The target was a nuclear transport factor 2 family protein from Rhodococcus, and the site was a surface formed by its loops, helical residues and neighboring strands. The binder was a helical minibinder of 83 residues.

Target sequence, possibly one domain of the full protein: MTDLDRSLLDELAIRKLTDAYSHAVMRGDGFAAAACYSESGILSAYKAPDIVGRDKIGTILDKTLTPLKFTILTCTNGVVEVAGDNAVASWSVSEWLAVEDGDTLTCNFGVYEDTLARFAEGWRFTLRRFQVFSRGLVPFSGRFSSQPDLEHDYTVPRFLDPA

Starting binder: METLEELKERAEEKADEAKERKSLERFYFYLNLASYAEAFEEAKDTGEDLTEEAIEALAYYSERPDLSEEGLDILQEILDAAR

Structure prediction before any mutation:
């Protein structure tokens, strides 16, 4: 396998990891989202203390995601740079949230800035930092539906499962 | 003169109240305050200095019109207790 082939496969794996994280978040599965981090990985939330360790990240995300009736998390415009067994990535983030029907939708716009490493089980976030450029309430004249039933398990591929 | 543990518990109680009232932003705010109290307690063992980060968070939250004055007081008390 050439260095170029490895780099392309690594970038694809990292993009799949980010997509798996976003899907876990949208279905309210904090522990599946945490599985995208290394054991000692760090989630650096905006204006909150760092959450250190996969298990703590899972506990916190379970607590913060469970009350949400509606969650859309979109990560786009990704830039991924791989150097051997390490990588950095940056993503534009749109996050749209509601706990119930109402006249507003909570939104966050910002950037994820990631560091990643290759482990025996695959690529994992070692740090994901969320930088918020804008947060607010958006008037919304429509009604929120319940989230679709997301019981179809399109989750993190088996090679990303925690050990 | 609340301890960091007592401030964490008070923040968690306020988070539960905000959750019951369906106030998402206040719910996350109070959860973040509980996390700061816990992080400062853990920093006693690791030596990490969270003070500047927490002061920046206080400044940020003070500019949010939908957050309660009580919550900002709790964050200030956490900073005072951590000294």
């Amino acid at each position: 396998m050439t260095d170029l082939d490895r780099s392309l496969l690594d970038e694809l794996a990292i993009r799949k990891l980010t997509d798996a994280y976003s899907h876990a978040v949208m279905r309210g599965d904090g522990f599946a989202a945490a599985a995208c981090y290394s054991e000692s990985g760090i989630l650096s939330a905006y204006k909150a203390p760092d959450i250190v360790g996969r298990d703590k990240i899972g506990t916190i995300l379970d607590k913060t995601l469970t009350p949400l009736k509606f969650t859309i998390l979109t990560c786009t415009n990704g830039v991924v740079e791989v150097a051997g067994d390490n990588a950095v990535a940056s993503w534009s983030v749109s996050e749209w949230l509601a706990v119930e029907d109402g006249d507003t939708l909570t939104c966050n716009f910002g950037v994820y800035e990631d560091t990643l490493a290759r482990f025996a089980e695959g690529w994992r976030f070692t740090l994901r930092r969320f930088q918020v450029f804008s947060r607010g309430l958006v008037p919304f004249s429509g009604r929120f539906s319940s989230q679709p039933d997301l019981e179809h398990d399109y989750t993190v591929p088996r090679f990303l499962d925690p050990a | 003169m609340e301890t960091l543990e007592e401030l964490k518990e008070r923040a968690e109680e306020k988070a539960d109240e905000a959750k019951e009232r369906k106030s998402l932003e206040r719910f996350y705010f109070y959860l973040n305050l509980a996390s700061y109290a816990e992080a400062f307690e853990e920093a006693k063992d690791t030596g990490e200095d969270l003070t500047e980060e927490a002061i920046e968070a206080l400044a940020y939250y003070s500019e949010r019109p939908d957050l309660s004055e009580e919550g900002l007081d709790i964050l200030q008390e956490i900073l005072d207790a951590a000294r």

All structures here were modeled, so every effect on binding is a prediction rather than a measurement.

In the starting complex, binder helix 2 made most of the contacts, running from the target's hydrophobic L68, L97 and V99, past P67, T64 and K63, to A48, P49 and K56. Binder helix 3 set two tyrosines against the target loop carrying Y46 and K47. Each mutant was made from the best design available at that point, called the parent, and compared with it. All substitutions were in the binder.

Y36W replaced a helix 2 tyrosine that lay against target A48 and P49. The mutant scored above the parent, and the substitution was carried forward. The tryptophan touched the same residues, while binder Y60 gained a hydrogen bond to target R135. The broader indole ring probably covered the small nonpolar surfaces of alanine and proline more fully.

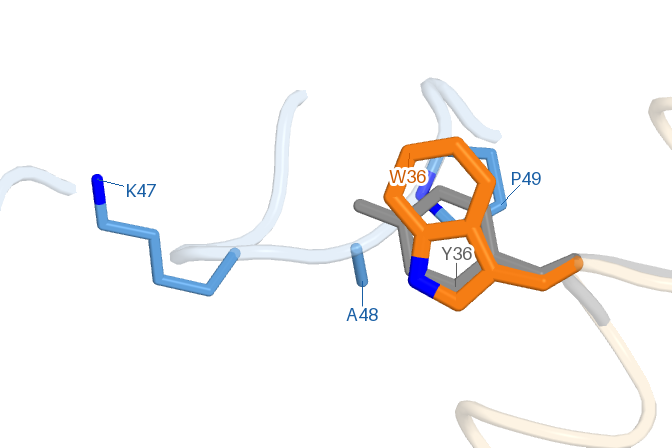
Y36W is shown beside target K47, A48 and P49, with the old side chain in gray, the new one in orange and the target residues in blue. Here and below, any dashes link polar atoms that lie close in one sampled model; some don't hold up in repeat predictions, and the text doesn't count them.

E13Q removed a charge from a helix 1 position that had no lasting contact with the target. Predicted affinity was essentially unchanged, and the parent was kept. The glutamine found no partner either. Binder Y60 lost its hydrogen bond to target R135 and binder Y61 its packing against target K47, which suggested that neither contact mattered much.

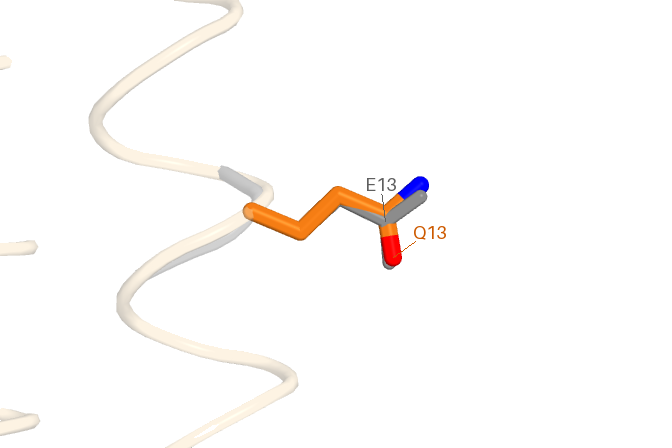
E13Q is shown, with no target residue near enough to draw.

E9A/F27Y/A57V changed three helices at once. Binder E9 had no stable target contact, F27 rested on target K63 and P67, and binder A57 sat against target K47. The result was a large predicted loss, and the mutant was dropped. It could not be placed reliably on the target, so there were no new contacts to interpret, and this mutant alone could not show which substitution was responsible.

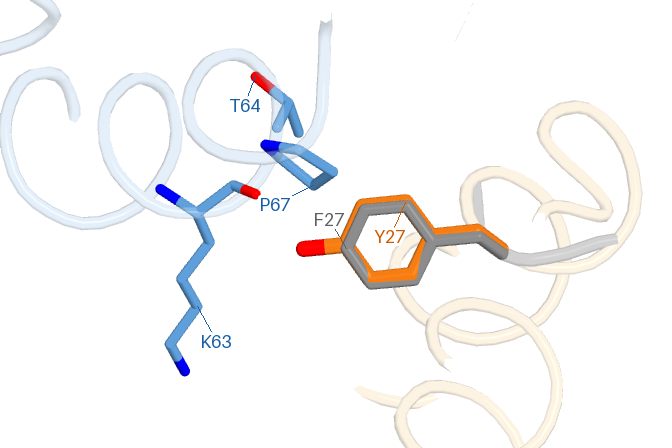
F27Y is shown near target K63, T64 and P67, with the mutant laid onto the parent's pose.

A57V on its own enlarged the helix 3 alanine next to target K47. It scored below the parent and was set aside. The valine still touched that lysine, but binder Y60 lost its contacts with target Y46 and R135, and binder Y61 lost its hydrogen bond to the target K47 backbone. A branched side chain may have crowded this close approach and displaced both tyrosines.

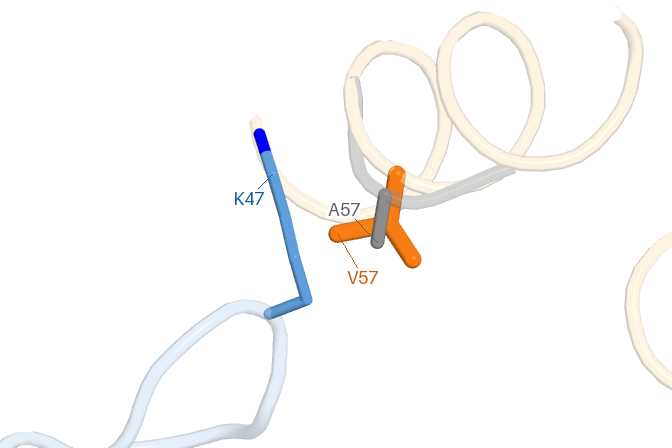
A57V is shown next to target K47.

E42F/A57K/Y60N replaced a helix 2 glutamate that formed a salt bridge with target K56, the alanine beside target K47, and the tyrosine that engaged target Y46, K47 and R135. Predicted affinity was far lower, so the parent stayed. Neither F42 nor N60 of the binder held a target contact. Binder K57 hydrogen-bonded to the backbone of target A45 and A48, and binder W36 to that of target K47, while binder Y61 lost its own backbone bond. The new polar contacts apparently could not make up for those removed, although the cost could not be assigned to one substitution.

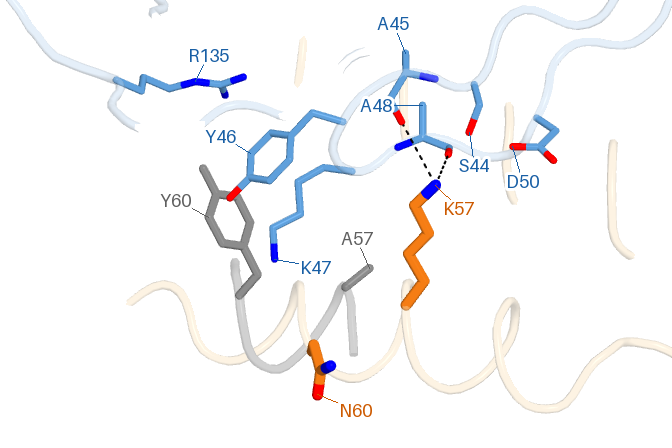
A57K and Y60N are shown with target residues including A45, Y46, K47, A48 and R135.

K22L altered a lysine in the loop before helix 2, where it leaned on target E100. This was computed to be strongly unfavorable and was discarded. The leucine touched both V99 and E100 of the target, so lost packing did not explain the result. A positive charge near the glutamate may have been worth more than added hydrophobic contact.

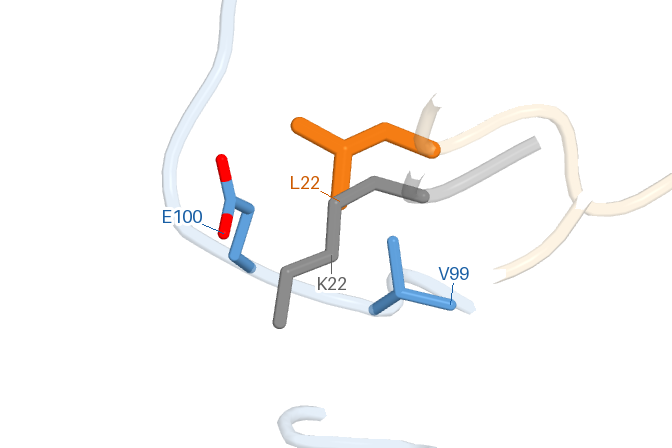
K22L is shown beside target V99 and E100.

F27I put a branched aliphatic side chain where a helix 2 ring had met target K63 and P67. The mutant scored level with the parent, which was retained. The isoleucine kept only the proline contact, while binder L31 picked up target T64, perhaps in compensation. Target R135 lost its hydrogen bond with binder Y60 and lay close to the like charge of binder R64.

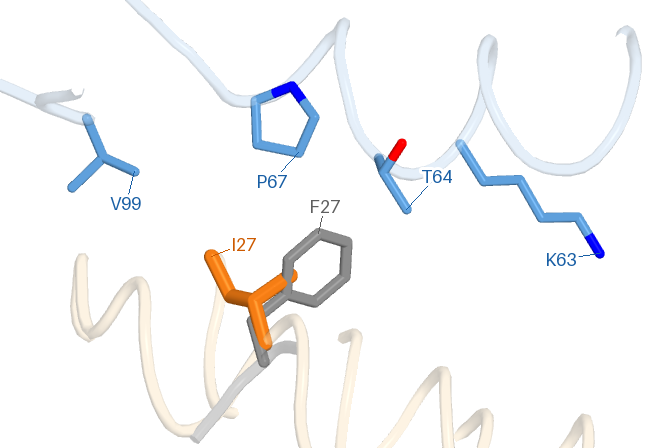
F27I is shown with target K63, T64, P67 and V99.

L24S/Y60E/R64E changed the helix 2 leucine nestled among target L68, L97 and V99, the tyrosine on target Y46, K47 and R135, and a loop arginine that lay along R135 and hydrogen-bonded to its backbone. The mutant scored far below the parent and was not kept. Binder S24 only grazed the target, and binder E64 made no lasting contact. Binder E60 formed a hydrogen bond to target Y46 and a salt bridge with target K47, and further salt bridges appeared elsewhere. However, binder Y28 lost its packing on target T64, and binder Y61 its backbone bond. Exposed charge pairs were probably a poor exchange for buried nonpolar surface, though the three effects could not be separated.

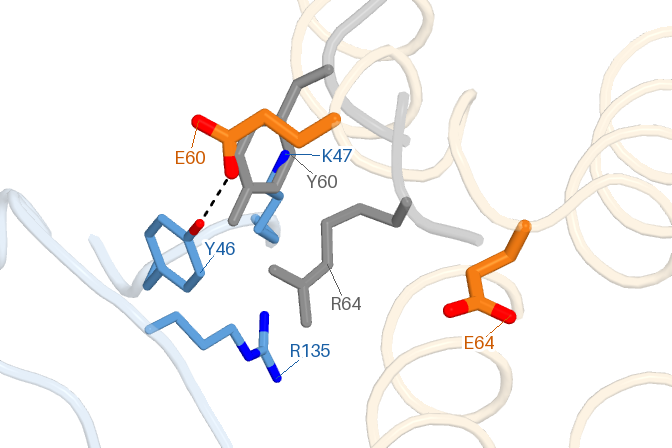
Y60E and R64E are shown near target Y46, K47 and R135.

D66L replaced an aspartate in the loop after helix 3 that just brushed target L137. It brought a predicted loss, leaving the parent in place. The leucine had no stable target contact. The contacts lost elsewhere were the same ones E13Q had lost without penalty, so they did not explain the outcome. The aspartate may instead have helped to shape the loop.

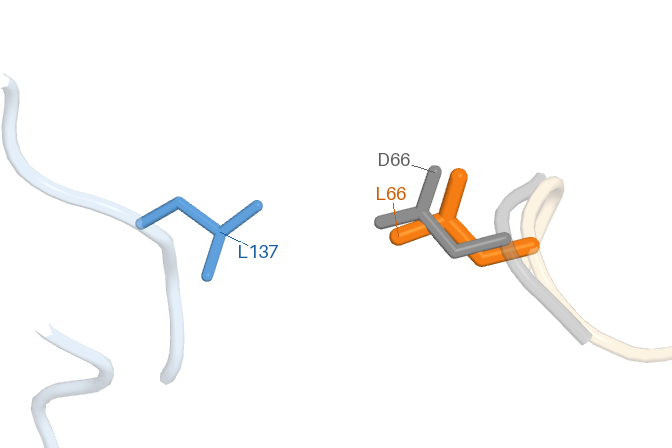
D66L is shown with target L137.

Y61V removed the helix 3 tyrosine that lay against target K47 and hydrogen-bonded to its backbone. A large predicted loss followed, and the tyrosine was retained. The mutant adopted a different pose, with the valine against target T64. Valine has neither the reach nor the hydroxyl for the original bond, which likely helped to fix the binder's orientation.

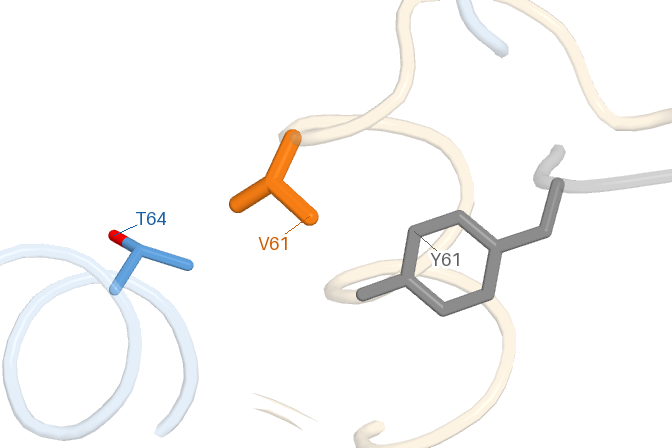
Y61V is shown near target T64, with the parent binder laid onto the new pose.

S35H enlarged a helix 2 serine that touched target P49. The substitution was computed to be neutral and was not adopted. The histidine reached target I60 as well as P49, and binder R64 again sat close to target R135. There was evidently room for a larger side chain, but a polar ring may have gained little from these nonpolar neighbors.

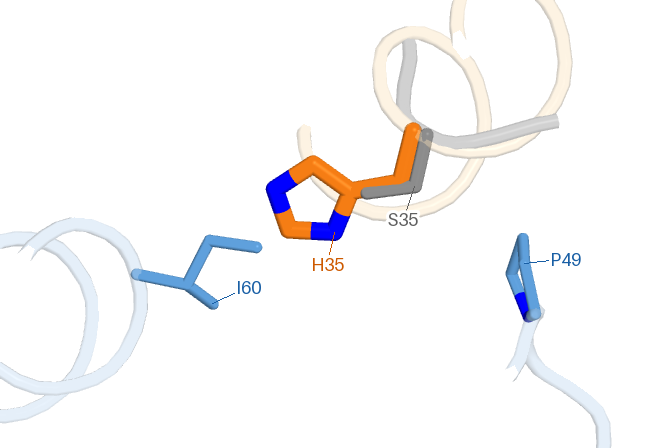
S35H is shown beside target P49 and I60.

E42N took away the helix 2 glutamate paired with target K56. Predicted affinity stayed about the same, and the parent remained. The asparagine made no persistent contact, and binder R64 again approached target R135. The salt bridge thus seemed dispensable, as surface charge pairs often are when water competes for both partners.

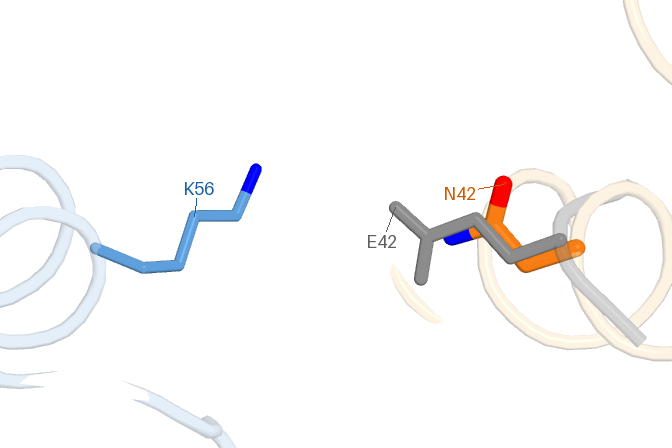
E42N is shown with target K56.

F27Y/S35L/L50I changed the phenylalanine on target K63 and P67, the serine on target P49, and a loop leucine with no lasting target contact. Predicted affinity was higher, and this mutant became the parent. Binder Y27 kept the ring's packing and added a hydrogen bond to the backbone of target K63. Binder L35 spanned target P49 and I60, as histidine had, but with a nonpolar side chain. Binder I50 stayed out of contact, and binder Y61 lost its packing on target K47. Either helix 2 change could plausibly have helped, but neither was tested alone. The result also showed that F27Y, present in the earlier mutant that could not be placed, was tolerated in this setting.

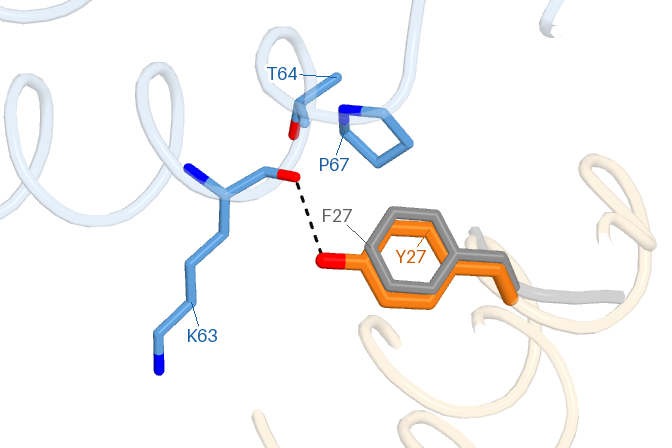
F27Y is shown beside target K63, T64 and P67.

E69Q neutralized a helix 4 glutamate that made no stable contact with the target. It gave a predicted gain and was carried forward. The glutamine also stayed off the target, and no contact changed to account for the gain. Reduced negative charge might have suited a target that is acidic overall, but the similar E13Q had brought no benefit.

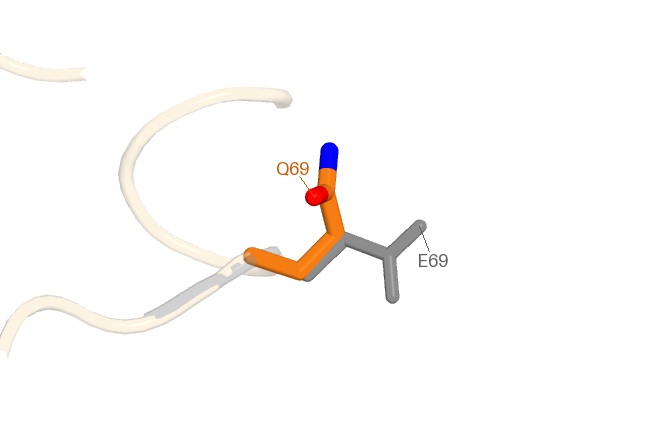
E69Q is shown, with no target residue close enough to appear.

Y60R exchanged the helix 3 tyrosine that lay on target Y46 and K47 and hydrogen-bonded to target R135. The change was computed to be highly unfavorable, and the parent was kept. The arginine held no target contact, binder A57 came away from target K47, and binder R64 lost its packing on target R135, although binder N32 gained a hydrogen bond to the target K47 backbone. Losing the ring and placing a positive charge near two basic target residues probably both contributed.

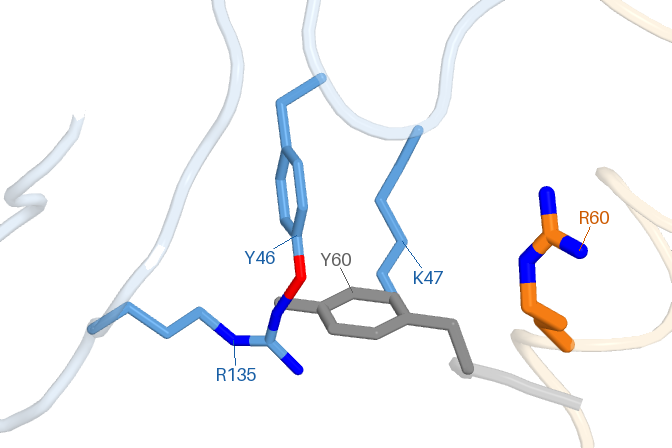
Y60R is shown with target Y46, K47 and R135.

The best design overall carried F27Y/S35L/Y36W/L50I/E69Q. It scored far above the starting binder, and its interface was predicted with confidence.

Final binder: METLEELKERAEEKADEAKERKSLERYYFYLNLALWAEAFEEAKDTGEDITEEAIEALAYYSERPDLSQEGLDILQEILDAAR

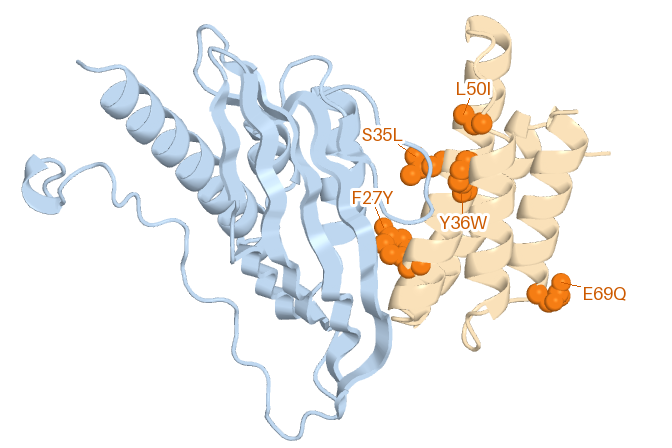
The final complex is shown with the target in pale blue, the binder in pale orange and the side chains that differ from the start as orange spheres.

The predictions favored a binder with a largely nonpolar helix 2 face, secured by hydrogen bonds to the target backbone. On that face, L24 covered the target's L68, L97 and V99, leucine at binder position 35 spanned target P49 and I60, and tryptophan at 36 lay over target A48 and P49. Binder Y27 and Y28 bonded to the backbone of target K63 and T64, respectively, although position 27 also tolerated isoleucine. On helix 3, the predictions favored tyrosines at 60 and 61 and a small alanine at 57, all gathered around target K47. Every mutant that replaced either tyrosine scored far below its parent. Around these positions, the binder did best with lysine at 22 near target E100, aspartate at 66 and glutamine at 69, while the salt bridge from position 42 appeared optional. The changes to avoid were added bulk at 57, a hydrophobic residue in place of the loop charges at 22 or 66, and any trade of the helix 3 rings for short or charged side chains, even when new polar contacts appeared in return.